# Reading a Nanobody Interface on DnaK, One Replacement at a Time

The target is the molecular chaperone DnaK from Bacteria, and the sequence shown may be one domain of it. The binder is a nanobody, a single-domain antibody, and both chains are numbered sequentially as shown.

Target sequence: MPEASILATCHQRLQDELVQTHNAIAQAEASCGVVELDQSSVGRVSRIDAMQQQALGKATQARLIQRLRKLTAAINRLEANTYGECCDCGADIEAPRLNADPATPFCAECAAERER

Starting nanobody: QVQLQESGGGLVQPGGSLRLSCAASGLNVLPLTMGWFRQAPGKEREFVAMIRWIDDRTDYADSVKGRFTISRDNGKNTVYLQMDSLKPEDTAVYYCAASRFVLLGSLGLGDVDSWGQGTQVTVSS

Computed backbone of the complex, before any changes:
């Protein structure tokens, strides 16, 4: 179990990134409409460029939503007093991993198994 | 800036039901935490219910547990408060509230970034 001061720091970091990620999702939603305006009012090089930009916006939104879910799951672990425990094996997650990403759900061993 | 608009208040007899709605505008998604507070005449504004956008986790004041249900409709950017088994003690102005944070426990007054204008709920025999 991490110390109380480390938990408070992780909680603050999670909340800060949640706010940033949520703002980015809201901006990504607005950007989808801008692509359509570019097609309608000015001679565009091609419809392929507009479709590619829309696809990039949707892919970016999906990554941001996935990050938001991961951050929220970490908040839930704080609320359940299980933060810092690997979600697969139950062992303590290494402090350097939590410091690098406070939302990380797995210890180094379990994370490596999942990436194979 | 997110803007909140309540609707659905009114006059109802004890034991009756009302459904409050809160539409959020100014964002393309709901705020991360939304909820309801209420303020009776001469009393301080008090927490009623909250819901978290990302995982639908809810919390309620003890005085309304089992009678009130908070929910949301992401397609309409709207949060609802279903109020059943209403009592005279539930008479108050009900305020929609929004927070940019994902919170541990109940939504506090200091956590609220935006308020709606309020809608009157009156429960009288």
């Amino acid at each position: 179990m991490p110390e109380a001061s480390i938990l408070a720091t992780c909680h603050q970091r999670l909340q800060d990134e949640l706010v940033q990620t949520h703002n980015a999702i809201a901006q990504a939603e607005a950007s989808c409409g801008v692509v359509e305006l570019d097609q309608s009012s000015v001679g565009r090089v091609s419809r392929i460029d507009a479709m590619q930009q829309q696809a990039l916006g949707k892919a970016t939104q999906a990554r941001l939503i996935q990050r938001l879910r991961k951050l929220t799951a970490a908040i839930n672990r704080l609320e359940a007093n299980t933060y810092g425990e690997c979600c697969d094996c139950g062992a303590d997650i290494e402090a350097p991993r939590l410091n690098a990403d406070p939302a990380t759900p797995f210890c180094a061993e379990c994370a490596a198994e999942r990436e194979r | 800036q997110v803007q909140l608009q309540e609707s659905g208040g009114g006059l109802v007899q004890p034991g009756g039901s009302l459904r409050l709605s809160c539409a959020a505008s100014g964002l393309n998604v709901l705020p991360l935490t939304m909820g309801w507070f209420r303020q009776a005449p001469g009393k301080e504004r008090e927490f009623v219910a909250m819901i978290r956008w990302i995982d639908d986790r809810t919390d309620y004041a003890d005085s309304v547990k089992g009678r009130f249900t908070i929910s949301r409709d992401n397609g309409k950017n709207t949060v609802y408060l279903q109020m059943d088994s209403l009592k005279p003690e539930d008479t108050a102005v009900y305020y929609c509230a929004a927070s940019r944070f994902v919170l541990l426990g109940s939504l506090g007054l200091g956590d609220v970034d935006s308020w709606g204008q309020g809608t009157q709920v009156t429960v009288s025999s």

The structures here are computed, and so are the effects on binding; neither has been tested by experiment.

## Step 1: N28→V

What happens if N28, in the binder's first loop (CDR1), gives up its polar side chain for valine? The replacement is predicted to bind much worse. Each step starts from the best design so far, the parent, and only a better prediction takes its place, so the parent stays as it is.

In the parent, the N28 side chain hydrogen-bonds to the backbone of target A26 and rests against target E29. Valine cannot make that hydrogen bond, which probably accounts for some of the loss. The model finds no placement for the variant that it trusts, so its new contacts are unknown.

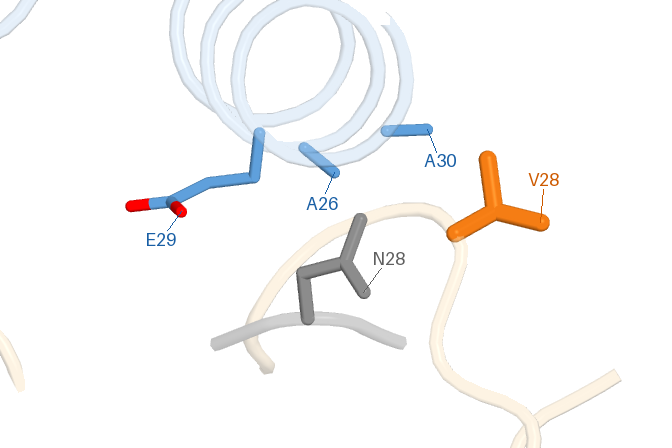
Close-up of N28→V laid onto the parent's pose, with the old side chain gray, the new one orange, and target residues A26, E29 and A30 blue. Throughout, dashed lines are the polar contacts of just the one model drawn; only those that persist from model to model count as bonds in the text.

## Step 2: F101→Y

Can F101, in the third loop (CDR3), take on a hydroxyl group and become tyrosine? This is predicted to be strongly deleterious, and the parent is kept.

F101 lies against target Q15 and V19. Tyrosine keeps the aromatic ring and adds one polar group, so that hydroxyl is the likely culprit, perhaps because it sits poorly beside a greasy residue such as V19. With no reliable pose for the variant, this remains an inference.

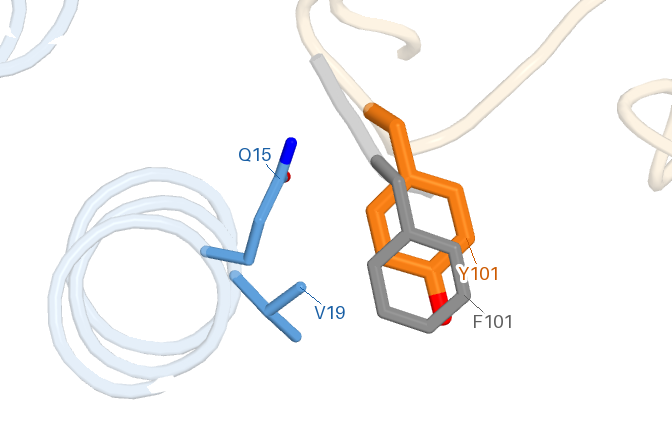
Close-up of F101→Y, with target residues Q15 and V19 drawn.

## Step 3: L32→Y

Would a larger, aromatic side chain serve better at L32 in CDR1? With tyrosine there, the nanobody is predicted to bind much worse, and the parent does not change.

L32 is in contact with three target residues: L18, H22 and L68. Tyrosine is bulkier and carries a hydroxyl, and a site lined by two leucines may have little use for either. The model cannot place this variant with confidence, so which contacts survive is unclear.

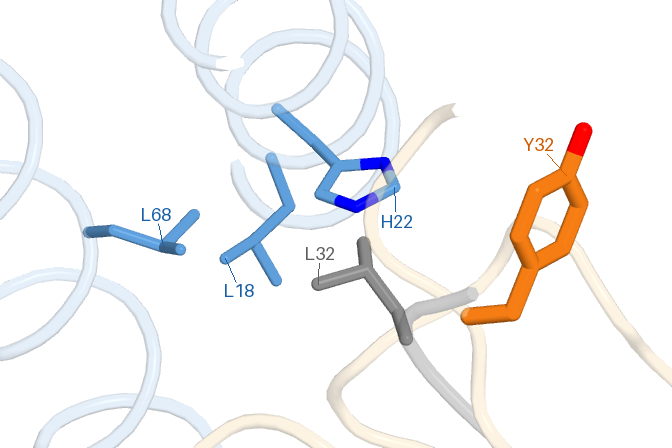
Close-up of L32→Y laid onto the parent's pose, with target residues L18, H22 and L68 drawn.

## Step 4: P31→T

Does it matter if P31, next door in CDR1, becomes threonine? It does: the replacement is predicted to be strongly deleterious, and the parent carries on unchanged.

The contacts offer little explanation. P31 only grazes target H22, so there is not much to lose directly. Proline is more rigid than threonine, and a looser loop could disturb its neighbors, but that is a guess. The variant's own pose is too uncertain to settle it.

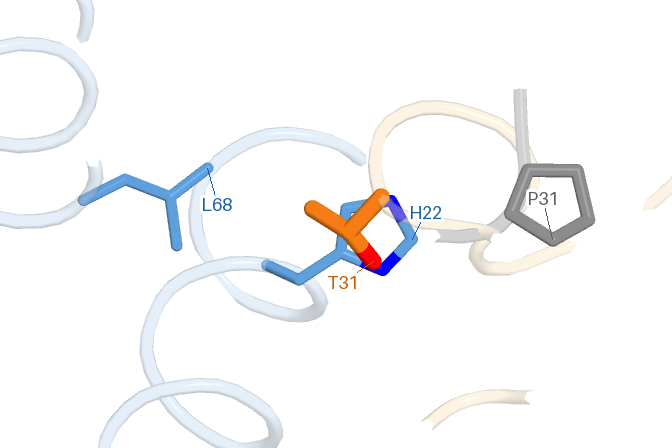
Close-up of P31→T laid onto the parent's pose, with target residues H22 and L68 drawn.

## Step 5: L103→P

What if L103, in CDR3, becomes a proline? The nanobody is now predicted to bind much better, and the variant with P103 becomes the new parent.

The direct contacts hardly hint at this. L103 makes only slight contact with target Q15 and E79, and P103 makes equally slight contact with Q15 and I75. Since the side chain gains so little, the benefit may come from proline's rigidity, which could help hold the loop in a suitable shape. The contacts alone do not prove it.

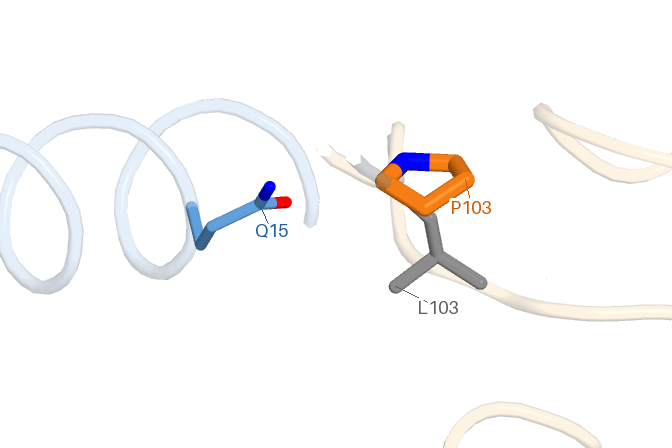
Close-up of L103→P, with target residue Q15 drawn.

## Step 6: R100→F

Could R100, also in CDR3, trade its long charged side chain for an aromatic one? Phenylalanine is predicted to be strongly deleterious here, and the parent keeps R100.

R100 lies along target V19, while F100 has no lasting contact with the target. The whole pose shifts as well: binder L32 loses target L18 and L68, and binder I54 loses target R69. The damage therefore reaches well beyond one residue. Phenylalanine lacks arginine's length and charge, and either could matter.

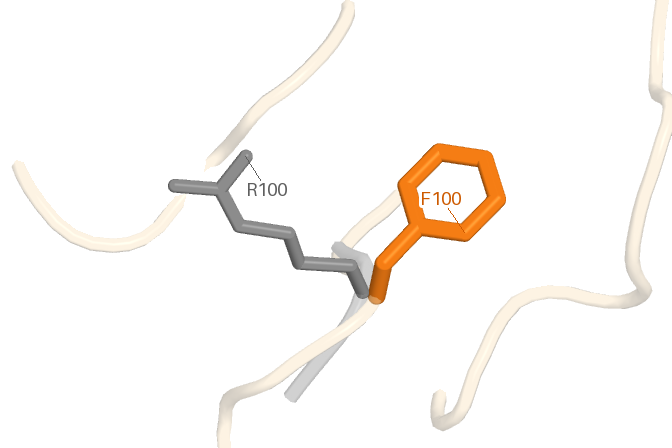
Close-up of R100→F with the old binder laid onto the new pose; no target residue is close enough to be drawn.

## Step 7: L27→Y

Is there room for tyrosine at L27, near the start of CDR1? The variant is predicted to bind worse, though the drop is smaller than those seen so far. The parent stays.

L27 makes only marginal contact with target H22 and A26, and Y27 has no steady contact at all. A bulkier side chain may simply fit less well at this edge of the interface.

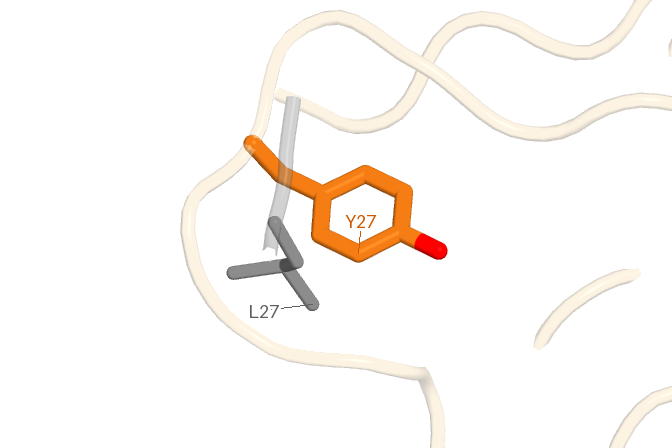
Close-up of L27→Y with the old binder laid onto the new pose; no target residue is close enough to be drawn.

## Step 8: V29→A

How much does V29 in CDR1 contribute, if it is trimmed to alanine? A good deal, it seems: the smaller side chain is predicted to bind much worse, and V29 remains in the parent.

V29 nestles against target H22 and A26. A29 retains only a faint touch on H22 and loses A26. Alanine is also nonpolar, so the likely problem is its smaller size, which leaves less surface to bury.

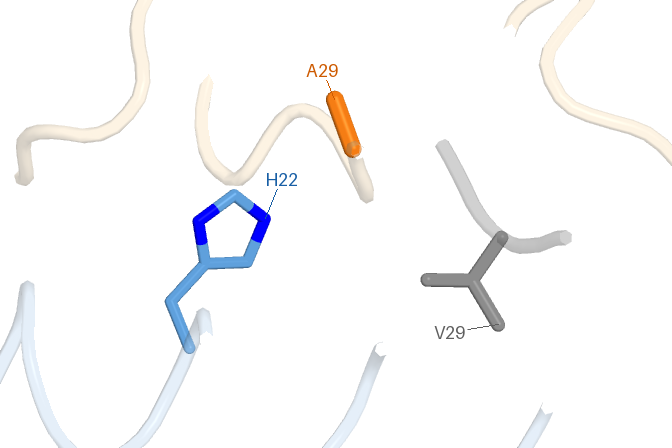
Close-up of V29→A with the old binder laid onto the new pose, with target residue H22 drawn.

## Step 9: V29→Y

If alanine is too small, does tyrosine fill the space at V29 better? It is predicted to be strongly deleterious too, so valine holds its place.

The valine contacts with target H22 and A26 are the ones at stake. Tyrosine is much larger than valine, and probably too large for the space between binder and target. No dependable pose emerges to show where it would go.

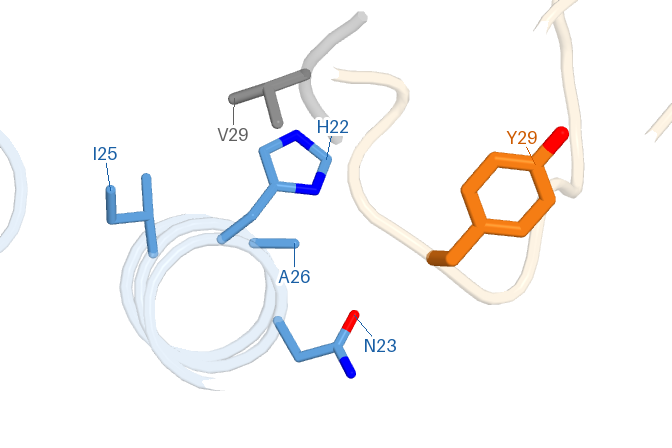
Close-up of V29→Y laid onto the parent's pose, with target residues H22, N23, I25 and A26 drawn.

## Step 10: D55→Y

Can D55, in the second loop (CDR2), swap its small acidic side chain for tyrosine? The result is predicted to bind much worse, and the parent is retained.

D55 sits at the margin, just reaching target T72 and N76, so lost contacts explain little. Tyrosine removes a negative charge and adds considerable bulk at once, and this single variant cannot separate the two effects. Its placement on the target is also uncertain.

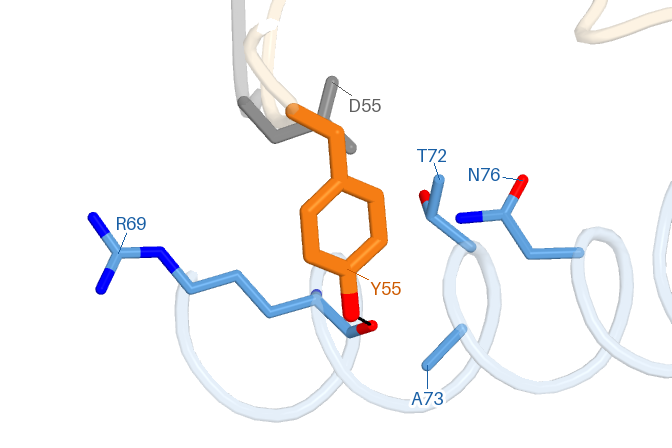
Close-up of D55→Y, with target residues R69, T72, A73 and N76 drawn.

## Step 11: V29→F

Was the hydroxyl to blame for tyrosine's poor showing at V29, and would phenylalanine avoid the trouble? Phenylalanine is likewise predicted to be strongly deleterious, and the parent still carries V29.

Removing the hydroxyl does not rescue the large ring, which points toward size as the shared difficulty. Together with alanine, these variants suggest that the space facing target H22 and A26 suits a side chain of about valine's size. As with tyrosine, the model settles on no trustworthy pose.

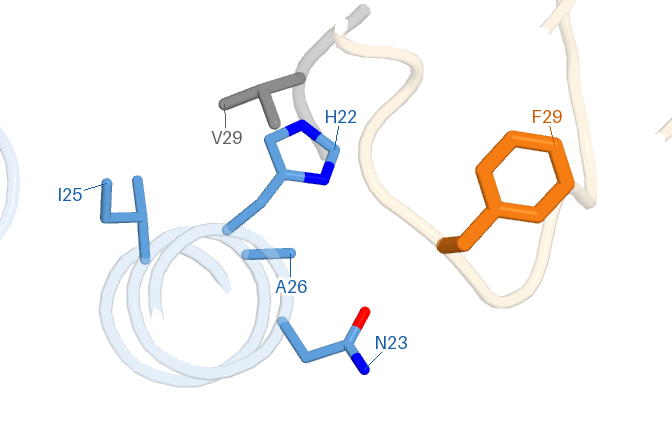
Close-up of V29→F laid onto the parent's pose, with target residues H22, N23, I25 and A26 drawn.

## Step 12: L104→E

What if L104, in CDR3, becomes glutamate, a side chain of similar length but with a negative charge? The replacement is predicted to bind much worse, and the parent keeps its leucine.

Strikingly, the contacts are the same before and after: target H11, L78 and E79. What changes is their quality. An acidic group now lies beside the target's own acidic E79 and greasy L78, so repulsion and the loss of a nonpolar partner are both plausible reasons.

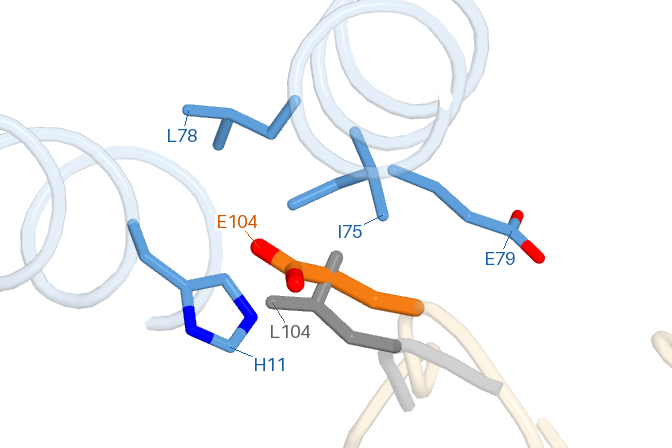
Close-up of L104→E, with target residues H11, I75, L78 and E79 drawn.

## Step 13: V102→I

Does V102, in CDR3, gain anything from a slightly larger nonpolar side chain? Isoleucine is predicted to be beneficial, a plain gain rather than a large one. The parent now carries I102 alongside P103.

V102 contacts target L18, and its backbone hydrogen-bonds to target Q15. I102 preserves both and also reaches target T72. The extra nonpolar surface is a reasonable explanation for the improvement.

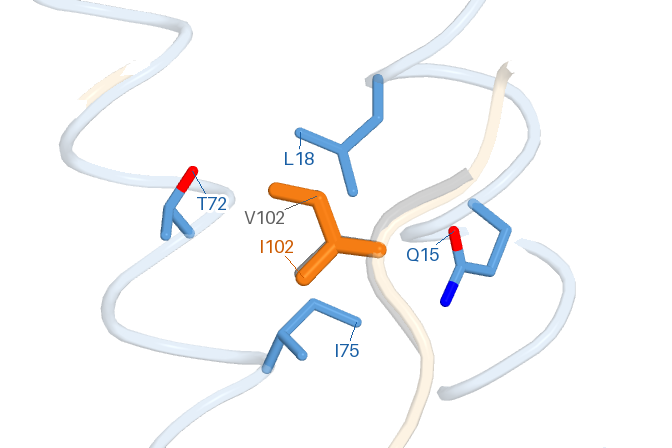
Close-up of V102→I, with target residues Q15, L18, T72 and I75 drawn.

## Step 14: L104→G

Can L104 do without a side chain altogether, as glycine? That is predicted to be strongly deleterious, and the parent is unchanged.

Glycine has nothing to offer target H11, L78 and E79, the residues leucine covers. Losing that nonpolar surface is the simplest explanation, although glycine also makes a loop more flexible. The variant's pose is not modeled with confidence.

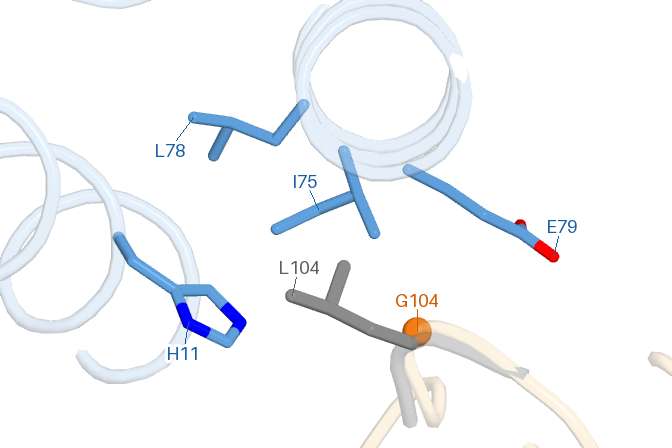
Close-up of L104→G, with target residues H11, I75, L78 and E79 drawn.

## Step 15: L104→K

With target E79 so close, would a positive charge at L104 find a partner? Lysine, too, is predicted to bind much worse, so L104 stays in the parent.

Opposite charges attract, yet any such benefit does not show in the prediction. Repulsion from E79 therefore cannot be the whole story at this position; losing leucine's nonpolar character looks like the more general cost. No firm pose is available to show whether lysine meets E79.

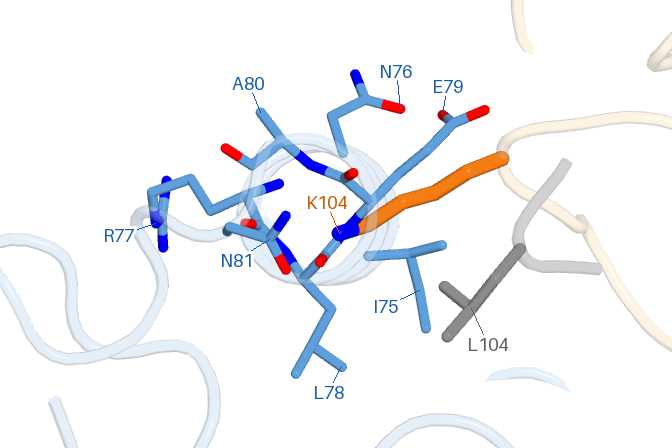
Close-up of L104→K laid onto the parent's pose, with target residues I75, N76, R77, L78, E79, A80 and N81 drawn.

## Step 16: L32→I

Tyrosine changes both size and polarity at L32, so what about isoleucine, which changes neither very much? It is still predicted to be strongly deleterious, and the parent holds on to leucine.

I32 keeps target L18 and H22 and picks up V19, but loses L68. Elsewhere, binder R57 gains a hydrogen bond to target N76, while binder F101 loses V19. Being nonpolar is evidently not enough here; the different branching of isoleucine may suit the site less well.

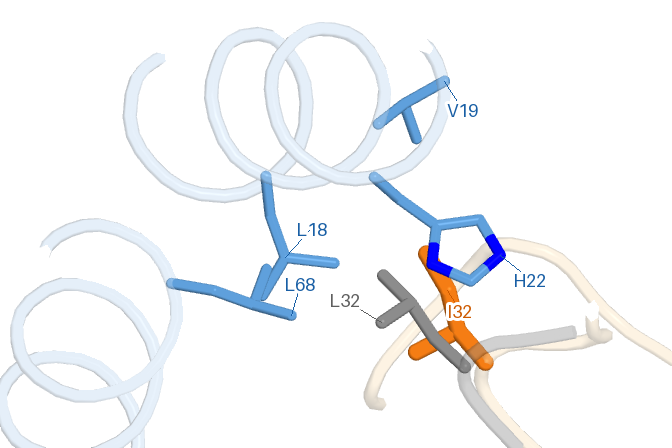
Close-up of L32→I, with target residues L18, V19, H22 and L68 drawn.

## Step 17: L27→S

Does L27 need to be nonpolar, or will small, polar serine do? The replacement is predicted to be neutral, with binding about the same, and the parent is left as it is.

L27 has no lasting contact with the target in this parent, and S27 just brushes target A26. With so little at stake on either side, a small effect is unsurprising.

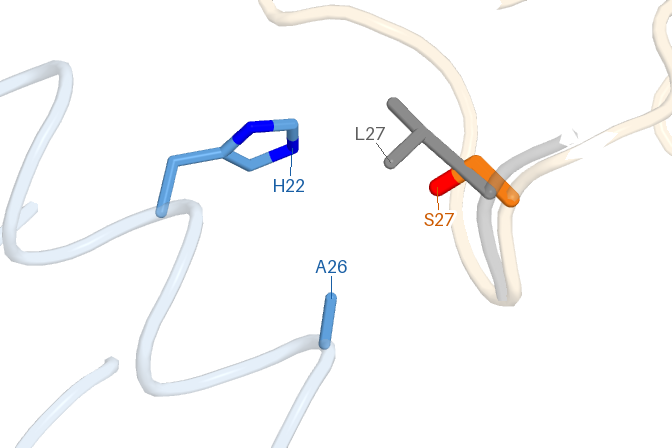
Close-up of L27→S, with target residues H22 and A26 drawn.

## Step 18: L104→D

Would a shorter acidic side chain, aspartate, fare any better than glutamate at L104? It is also predicted to bind much worse, and leucine remains.

Aspartate brings a negative charge near target E79 and gives up the nonpolar surface that leucine offers H11 and L78. That matches the pattern of the other replacements here, though the model gives no confident pose.

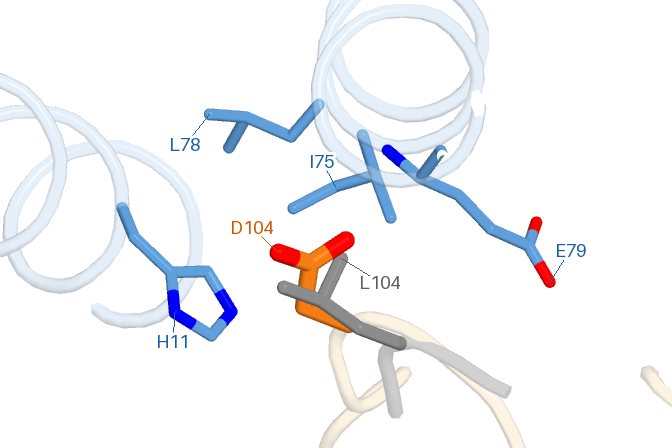
Close-up of L104→D laid onto the parent's pose, with target residues H11, I75, L78 and E79 drawn.

## The final design

The best design overall is the parent carrying L103→P and V102→I. It is predicted to bind much better than the starting nanobody, with moderate confidence in its modeled interface.

Final nanobody: QVQLQESGGGLVQPGGSLRLSCAASGLNVLPLTMGWFRQAPGKEREFVAMIRWIDDRTDYADSVKGRFTISRDNGKNTVYLQMDSLKPEDTAVYYCAASRFIPLGSLGLGDVDSWGQGTQVTVSS

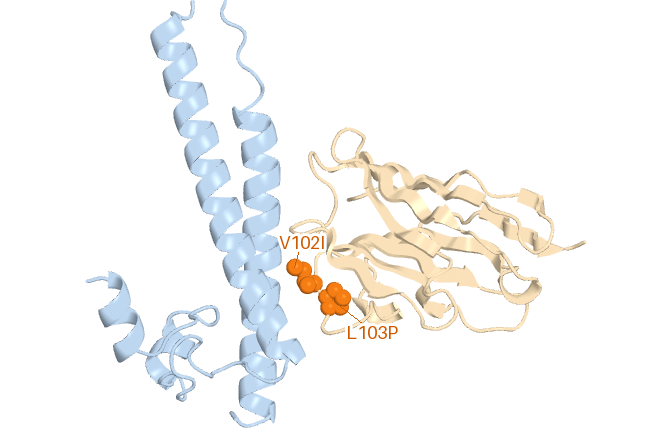
The whole final complex, with the target pale blue, the binder pale orange, and the side chains that differ from the start shown as orange spheres.

## What this target wants from a binder

The predictions favor a largely nonpolar surface laid across the target's helices, with a few well-placed polar contacts.

In CDR1, they favor leucine at 32, against target L18, H22 and L68; even isoleucine is costly. Position 29 favors a valine-sized side chain, since alanine, phenylalanine and tyrosine all fare badly. N28 appears valuable for its hydrogen bond to the backbone of A26, and P31 is best kept, though its contacts do not say why. Position 27 tolerates serine but not tyrosine.

In CDR3, position 104 calls for a nonpolar side chain: acids, lysine and glycine are all predicted to fail beside H11, L78 and E79. Isoleucine at 102 adds useful surface near L18 and T72, F101 is better without a hydroxyl, and R100 is better than phenylalanine. Proline at 103 brings the larger of the two gains, perhaps by steadying the loop.

In CDR2, tyrosine at 55 is best avoided. W53 and I54 supply nonpolar contacts, R52 hydrogen-bonds to N76, and R57 forms a salt bridge with E79. These four are never replaced here, so their importance is inferred from the modeled contacts alone.

The broader lesson is to match size and polarity closely, and to remember that keeping a contact, as glutamate does at 104, does not guarantee keeping the predicted binding.